# A minibinder against phosphinothricin acetyltransferase

A tryptophan on a β-strand, flanked by an isoleucine and neighbouring aromatic rings, was the landmark of this site on phosphinothricin acetyltransferase from Chloroflexota. All structures and outcomes here were computed, and none was confirmed by experiment.

Target sequence: MYLLRMMRVEDVPQVVSIDQLSFGMPWSARSYHFEISDNPNAHMFTLTHTDALDPLLNGVDQVLGYGGMWLIEGEAHISTIAVHPDYRGRGLGEVILVGMIGRALERQADYAVLEVRVSNTAALNLYQKYEFTTVGRRKNYYRDTHEDAFLMHLAPLDQAYQSRFQARLTALRTRLSFIDAVF

Starting binder, 68 residues: MKEKFLRYVNFVLDGILPAFADDPDAEPTVEESEDEDGNETAIITAGDLEIEVEYDAERGMASIFLPR

This is the structural model for those sequences.
Amino acid sequence: MYLLRMMRVEDVPQVVSIDQLSFGMPWSARSYHFEISDNPNAHMFTLTHTDALDPLLNGVDQVLGYGGMWLIEGEAHISTIAVHPDYRGRGLGEVILVGMIGRALERQADYAVLEVRVSNTAALNLYQKYEFTTVGRRKNYYRDTHEDAFLMHLAPLDQAYQSRFQARLTALRTRLSFIDAVF
Amino acid sequence: MKEKFLRYVNFVLDGILPAFADDPDAEPTVEESEDEDGNETAIITAGDLEIEVEYDAERGMASIFLPR
């Protein structure tokens, strides 16, 4: 059973492990703890697999991926998104993105923004599927590789978009079964 | 708008630097500039962490640049 829920402090060790496998500039456990506990504008999510009958047998859910965004002044800034390398290619990144957009819509954000490596074709395709468009390009944005970033915007998050988002969510649910506990 | 830009700068100071600076007690510096079209930029530095905030006056949108 896939469960999309808010990130818990107990998830952080697995989140940090996925972060280190996924990003050239990893965040620390302290960073995730702060975002969960001390930043009221941060909305942090995990996609987990759990035994629905007895979660006490495992003690902690298996984290398959995670995401995070900052909601500030009508903006939903997607700050991070990752899927454990062993679970990529199964549409799990789309589930996480849907959770973030759904939460942004629920919280009445006006638009969403993100930065993405120009080489990350899979992420670009996913964002474009949800109607993000490129509005700029930052040269040498990533310190590790000096790679450029695309700046992508999803605007406006209006009622017409909400209808199209719902259609995409319905289509996703025909391919993947998951519990949403974030919007 | 100048007020929205400053709120993003304050979010970086209060919400991002404490989470991501190597030394969360490092004293930040803020260097602001504005162009003729009303676009605003702040470069916020704490230790080895540098974060840029940009305000696009035409779109009325702000951006925070924290690379992954």

The binder laid its first helix across that tryptophan, Trp70, and met the target again with its fourth strand and C-terminal tail. Each round mutated the incumbent, the best design so far.

## Round 1: F11Q/A21K

With F11Q/A21K in place, the binder was predicted to bind far worse and was dropped. Helix residue Phe11 had covered the target's Asn41, Trp70 and Ile72, while the backbone of loop residue Ala21 hydrogen-bonded to target Arg30. No reliable pose emerged, so lost hydrophobic packing is only a possible cause.

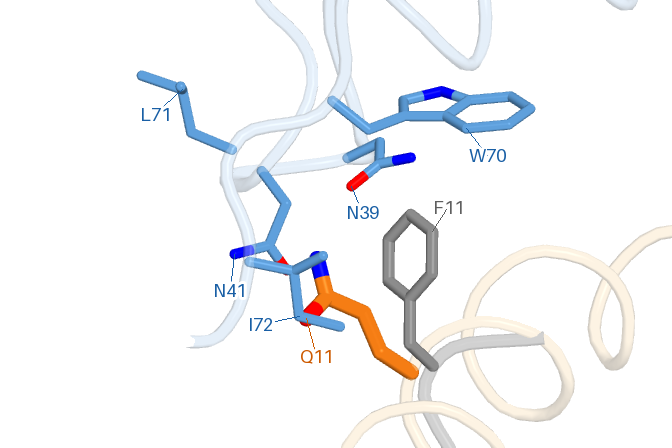
F11Q overlaid on the earlier pose near Asn41, Trp70 and Ile72, with the old side chain gray, the new one orange and target residues blue. Dashes in these pictures mark polar contacts in a single prediction; the discussion ignores those that don't recur across predictions.

## Round 2: Y8I/I64F

Y8I/I64F made the modelled binder stickier, and it became the incumbent. On the helix, Ile8 still touched the target's Ile72 and Glu73 but lacked tyrosine's hydrogen bonds. On the fourth strand, Phe64 packed against target Trp70, which isoleucine had only grazed, and its backbone bonded to His77. Better filling may have outweighed the lost polar contacts.

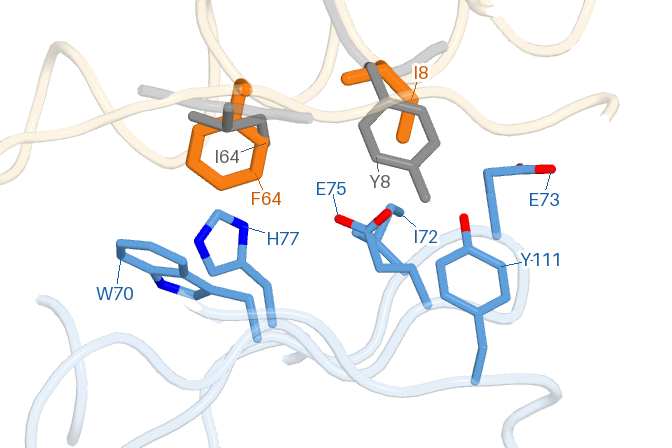
Y8I/I64F beside target Trp70, Ile72, Glu73 and His77.

## Round 3: E52N/R68W

Predicted binding fell after E52N/R68W, so the incumbent stayed. The terminal Arg68 had paired with target Asp19, hydrogen-bonded to Met25 and Thr80, and lain against Phe23 and Trp27. Tryptophan offered only packing, on Met25 and Trp27. On the third strand, Asn52 gave up a salt bridge to target Arg138, so either loss could have mattered.

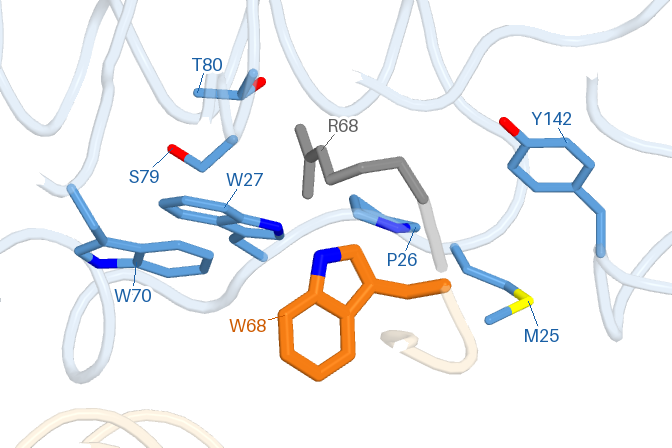
R68W among target Met25, Trp27 and Thr80.

## Round 4: E52Y/R68E

Carrying E52Y/R68E, the binder was expected to bind far worse and was set aside. Tyr52 also lost the Arg138 bridge. Glu68 traded the target's Asp19 for Arg117 but lay near Asp144, where like charges probably offset the new pairing.

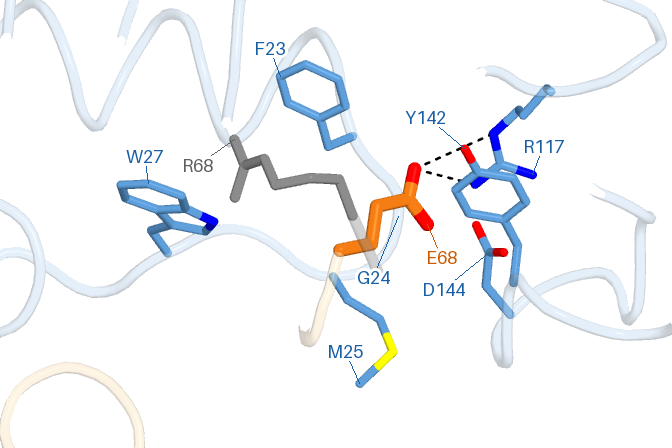
R68E near target Phe23, Arg117 and Asp144.

## Round 5: A19R/M61A

A19R/M61A left the binder much less sticky in the prediction and was discarded. At the helix end, Arg19 gained a salt bridge to target Glu35 but lost alanine's backbone bond to Ser31. On the fourth strand, Ala61 touched target Tyr111 but, unlike methionine, missed His153. The added charge pair apparently could not compensate.

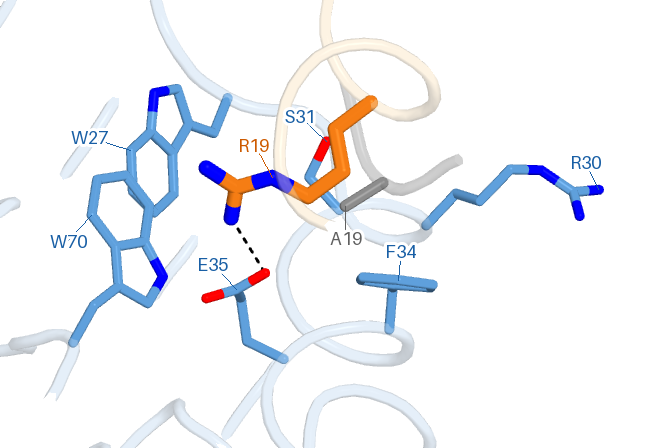
A19R near target Ser31, Phe34 and Glu35.

## Round 6: P24F/F64V

Computed binding declined with P24F/F64V, and neither mutation was kept. Loop residue Pro24 had brushed target Arg30, and phenylalanine found no stable partner. Val64 retained the backbone bond to target His77 but lost Trp70, suggesting that it was too short.

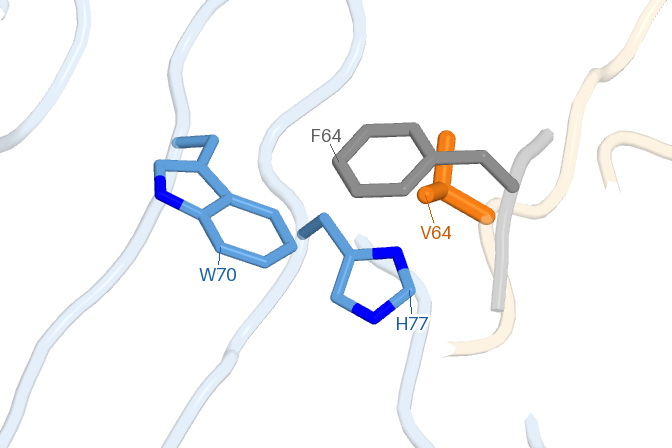
F64V beside target Trp70 and His77.

## Round 7: G15F/A62F

With G15F/A62F, the binder was predicted to bind better and took over as incumbent. Gly15 had offered only a backbone bond to target Asn39, whereas phenylalanine reached from the helix across Phe34, Asp38, Asn39 and Pro40. Strand residue 62, previously marginal, gained a backbone bond to target Tyr111. The newly covered surface is an attractive explanation, though neither mutation was tested alone.

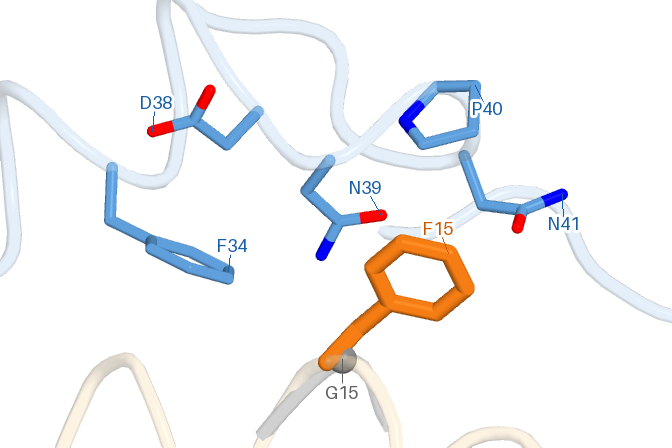
G15F against target Phe34, Asp38, Asn39 and Pro40.

## Round 8: R59H/F65Y

R59H/F65Y made the modelled binder no more or less sticky, so the incumbent stood. Loop residue 59 went from skimming the target's Val135 and His153 to no lasting contact. Strand residue Tyr65 preserved the ring's packing on target Glu115, Arg138, Tyr141 and Leu151, and added a hydrogen bond to Arg138 without evident net benefit.

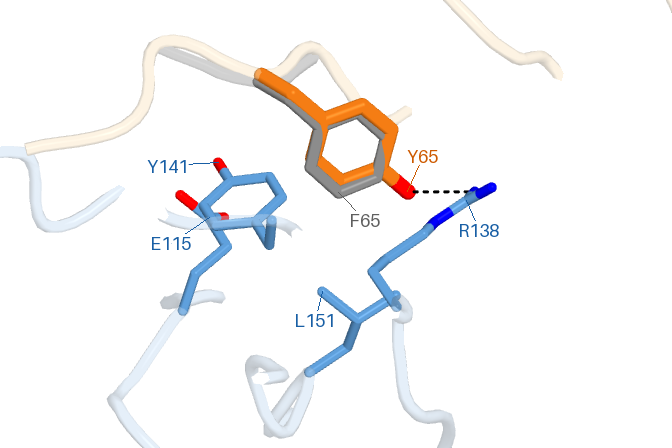
F65Y among target Glu115, Arg138, Tyr141 and Leu151.

## Round 9: I16L/F20Y

Predicted binding improved after I16L/F20Y, and both helix mutations were carried forward. Leu16 rested on target Trp70, as isoleucine had. Tyr20 left Trp70 but stayed against Trp27 and Ser31 and hydrogen-bonded to Glu35, a carboxylate well suited to its hydroxyl. Binder Arg68 also gained a bond to target Tyr32, so the benefit may have been distributed.

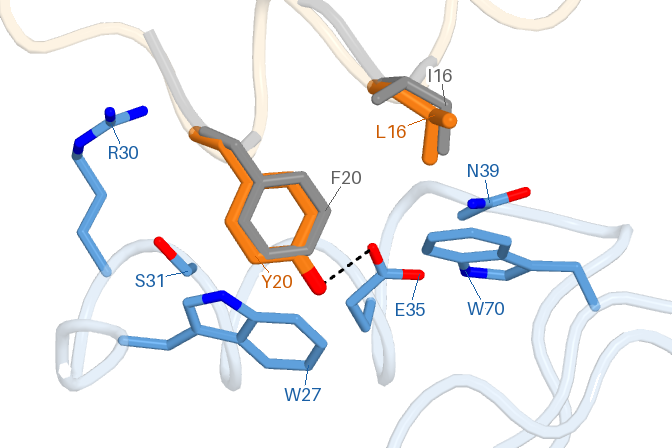
I16L/F20Y near target Trp27, Ser31, Glu35 and Trp70.

## Round 10: L16W/F64S

With L16W/F64S in place, the binder was expected to bind far worse and was rejected. Trp16 kept target Trp70 and added Phe34. Phe64 had by now settled against the target's Ile72, Glu75 and His77, whereas serine scarcely reached His77 and Glu115. That probably left a gap, although the bulkier Trp16 may also have disturbed the helix.

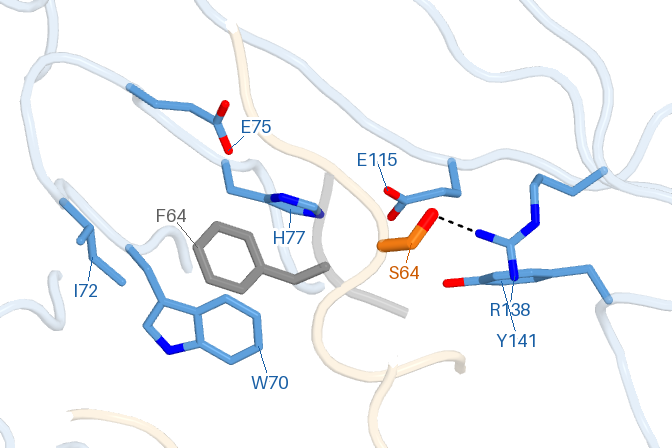
F64S near target Ile72, Glu75, His77 and Glu115.

## Round 11: E54R/L66F

E54R/L66F left predicted stickiness about the same and was not adopted. In the tail, Phe66 reproduced leucine's packing on target Trp27 and Trp70 and its backbone bond to Tyr141. Arg54, on the third strand, lost glutamate's salt bridge to target Arg138. That bridge seemed dispensable, unless the larger ring at 66 masked the cost.

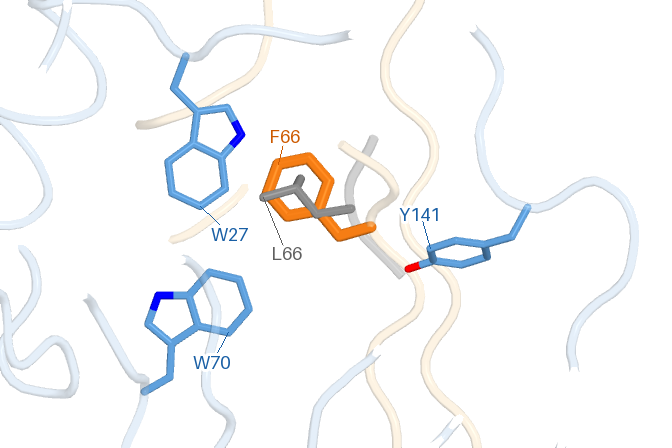
L66F beside target Trp27, Trp70 and Tyr141.

## Round 12: F64N/R68V

Modelled binding dropped sharply after F64N/R68V, leaving the incumbent in place. Asn64 abandoned the ring's contacts for the target's Glu115 and Tyr141. Val68, uncharged and short, lost the whole network around target Asp19 and moved to Tyr141, Tyr142 and Arg143. Both likely anchors had shifted.

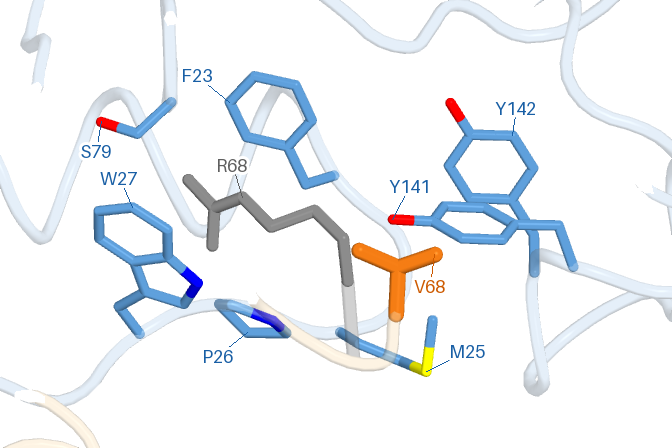
R68V near target Phe23, Trp27, Tyr141 and Tyr142.

## Round 13: R7L/F11I

Given R7L/F11I, the binder was predicted to bind far worse, and the pair was dropped. Helix residue Leu7 still touched target Glu73 but could not form arginine's salt bridge. Ile11 held target Ile72 while losing Asn41 and Trp70, hinting that hydrophobicity without the ring's reach was insufficient.

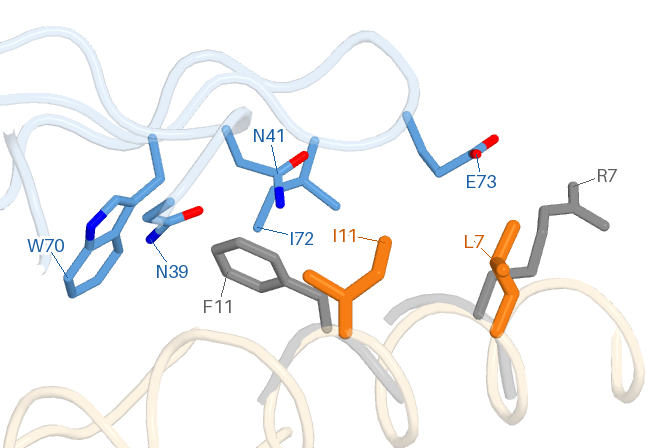
R7L/F11I near target Asn41, Trp70, Ile72 and Glu73.

## Round 14: P24Y/P67F

P24Y/P67F rendered the binder less sticky in the model and was not retained. Tyr24 packed on target Arg30, and tail residue 67 exchanged Met25 for Tyr141 and Arg143. Meanwhile binder Arg68 lost its hydrogen bonds to target Met25 and Tyr32, so Pro67's rigidity may have been positioning it.

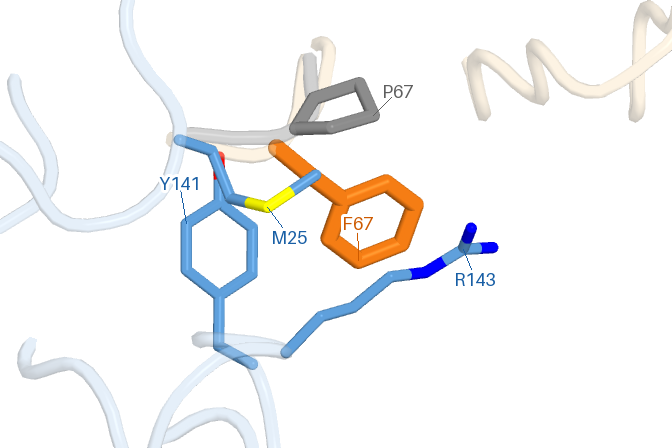
P67F near target Met25, Tyr141 and Arg143.

## Round 15: F15L/M61E

Expected binding was greatly reduced after F15L/M61E, and the incumbent held. The mutations shrank the side chain covering target Phe34 and Pro40 and put a charge where methionine had lain on Tyr111 and His153. The pose was too uncertain for contacts to explain the result.

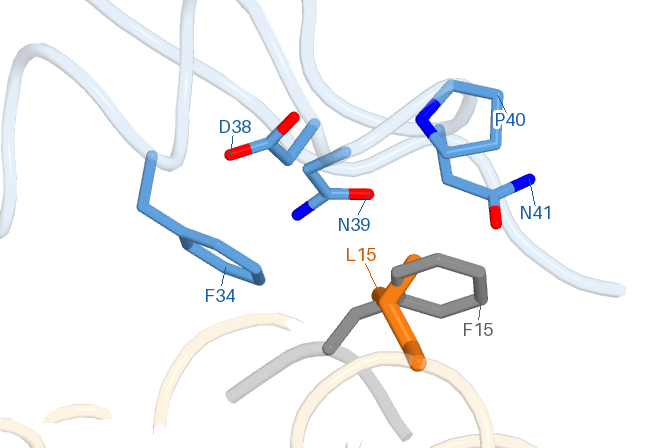
F15L near target Phe34, Asp38, Asn39 and Pro40.

## Round 16: P18Y/L66K

With P18Y/L66K, the binder was predicted to bind far worse and was passed over. Helix residue Tyr18 stayed on target Phe34, but the backbone bonds from binder residues 18 and 21 to Arg30 disappeared. Lys66 kept target Trp27 and lost Trp70 and Tyr141. A charge plausibly suited this aromatic spot less than leucine or phenylalanine.

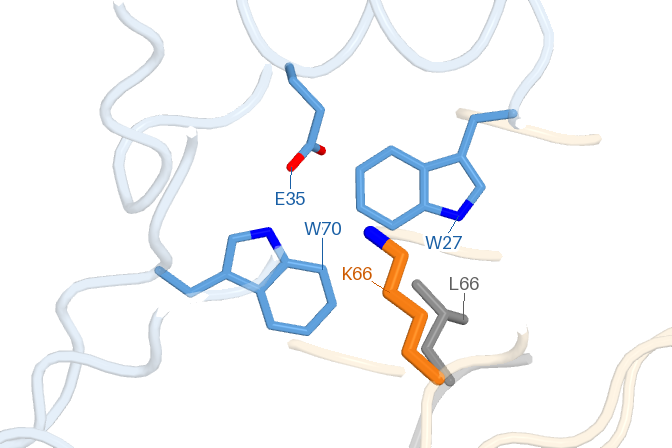
L66K near target Trp27, Glu35 and Trp70.

## The final design: Y8I/G15F/I16L/F20Y/A62F/I64F

The round 9 design was the best overall, with a confidently modelled interface and far better predicted binding than the start.

Final sequence: MKEKFLRIVNFVLDFLLPAYADDPDAEPTVEESEDEDGNETAIITAGDLEIEVEYDAERGMFSFFLPR

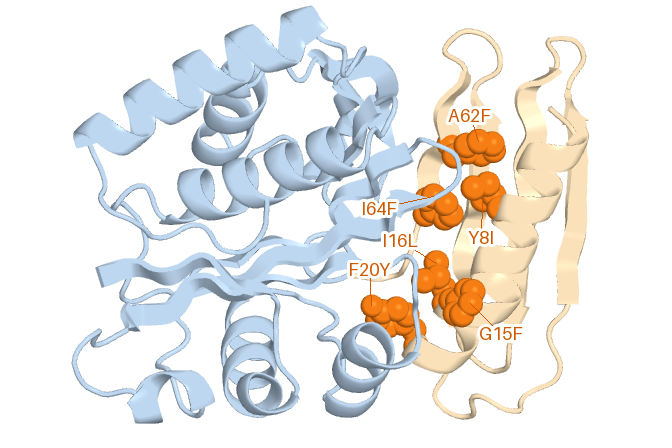
The final complex, with the target pale blue, the binder pale orange and side chains that differ from the start as orange spheres.

## What this target wants

The predictions favored hydrophobic coverage of the target's Trp70, Ile72 and Trp27, supplied by binder Phe11, Leu16, Phe64 and leucine or phenylalanine at 66. Around that core, they favored Phe15 over target Phe34 and Pro40, Met61 on Tyr111 and His153, and an aromatic residue at 65 against Arg138 and Tyr141.

The preferred polar contacts were binder Arg68 with target Asp19 and Thr80, Arg7 with Glu73, Tyr20 with Glu35, and possibly Glu52 with Arg138. Designs that retained Pro18, Ala19 and Pro67 also fared better, perhaps because these residues supported backbone hydrogen bonds.

The predictions argued against smaller or polar side chains at binder positions 11 and 64, charge at 61 or 66, and replacing Arg68. Since mutations always came in pairs, each single-residue preference remains an inference.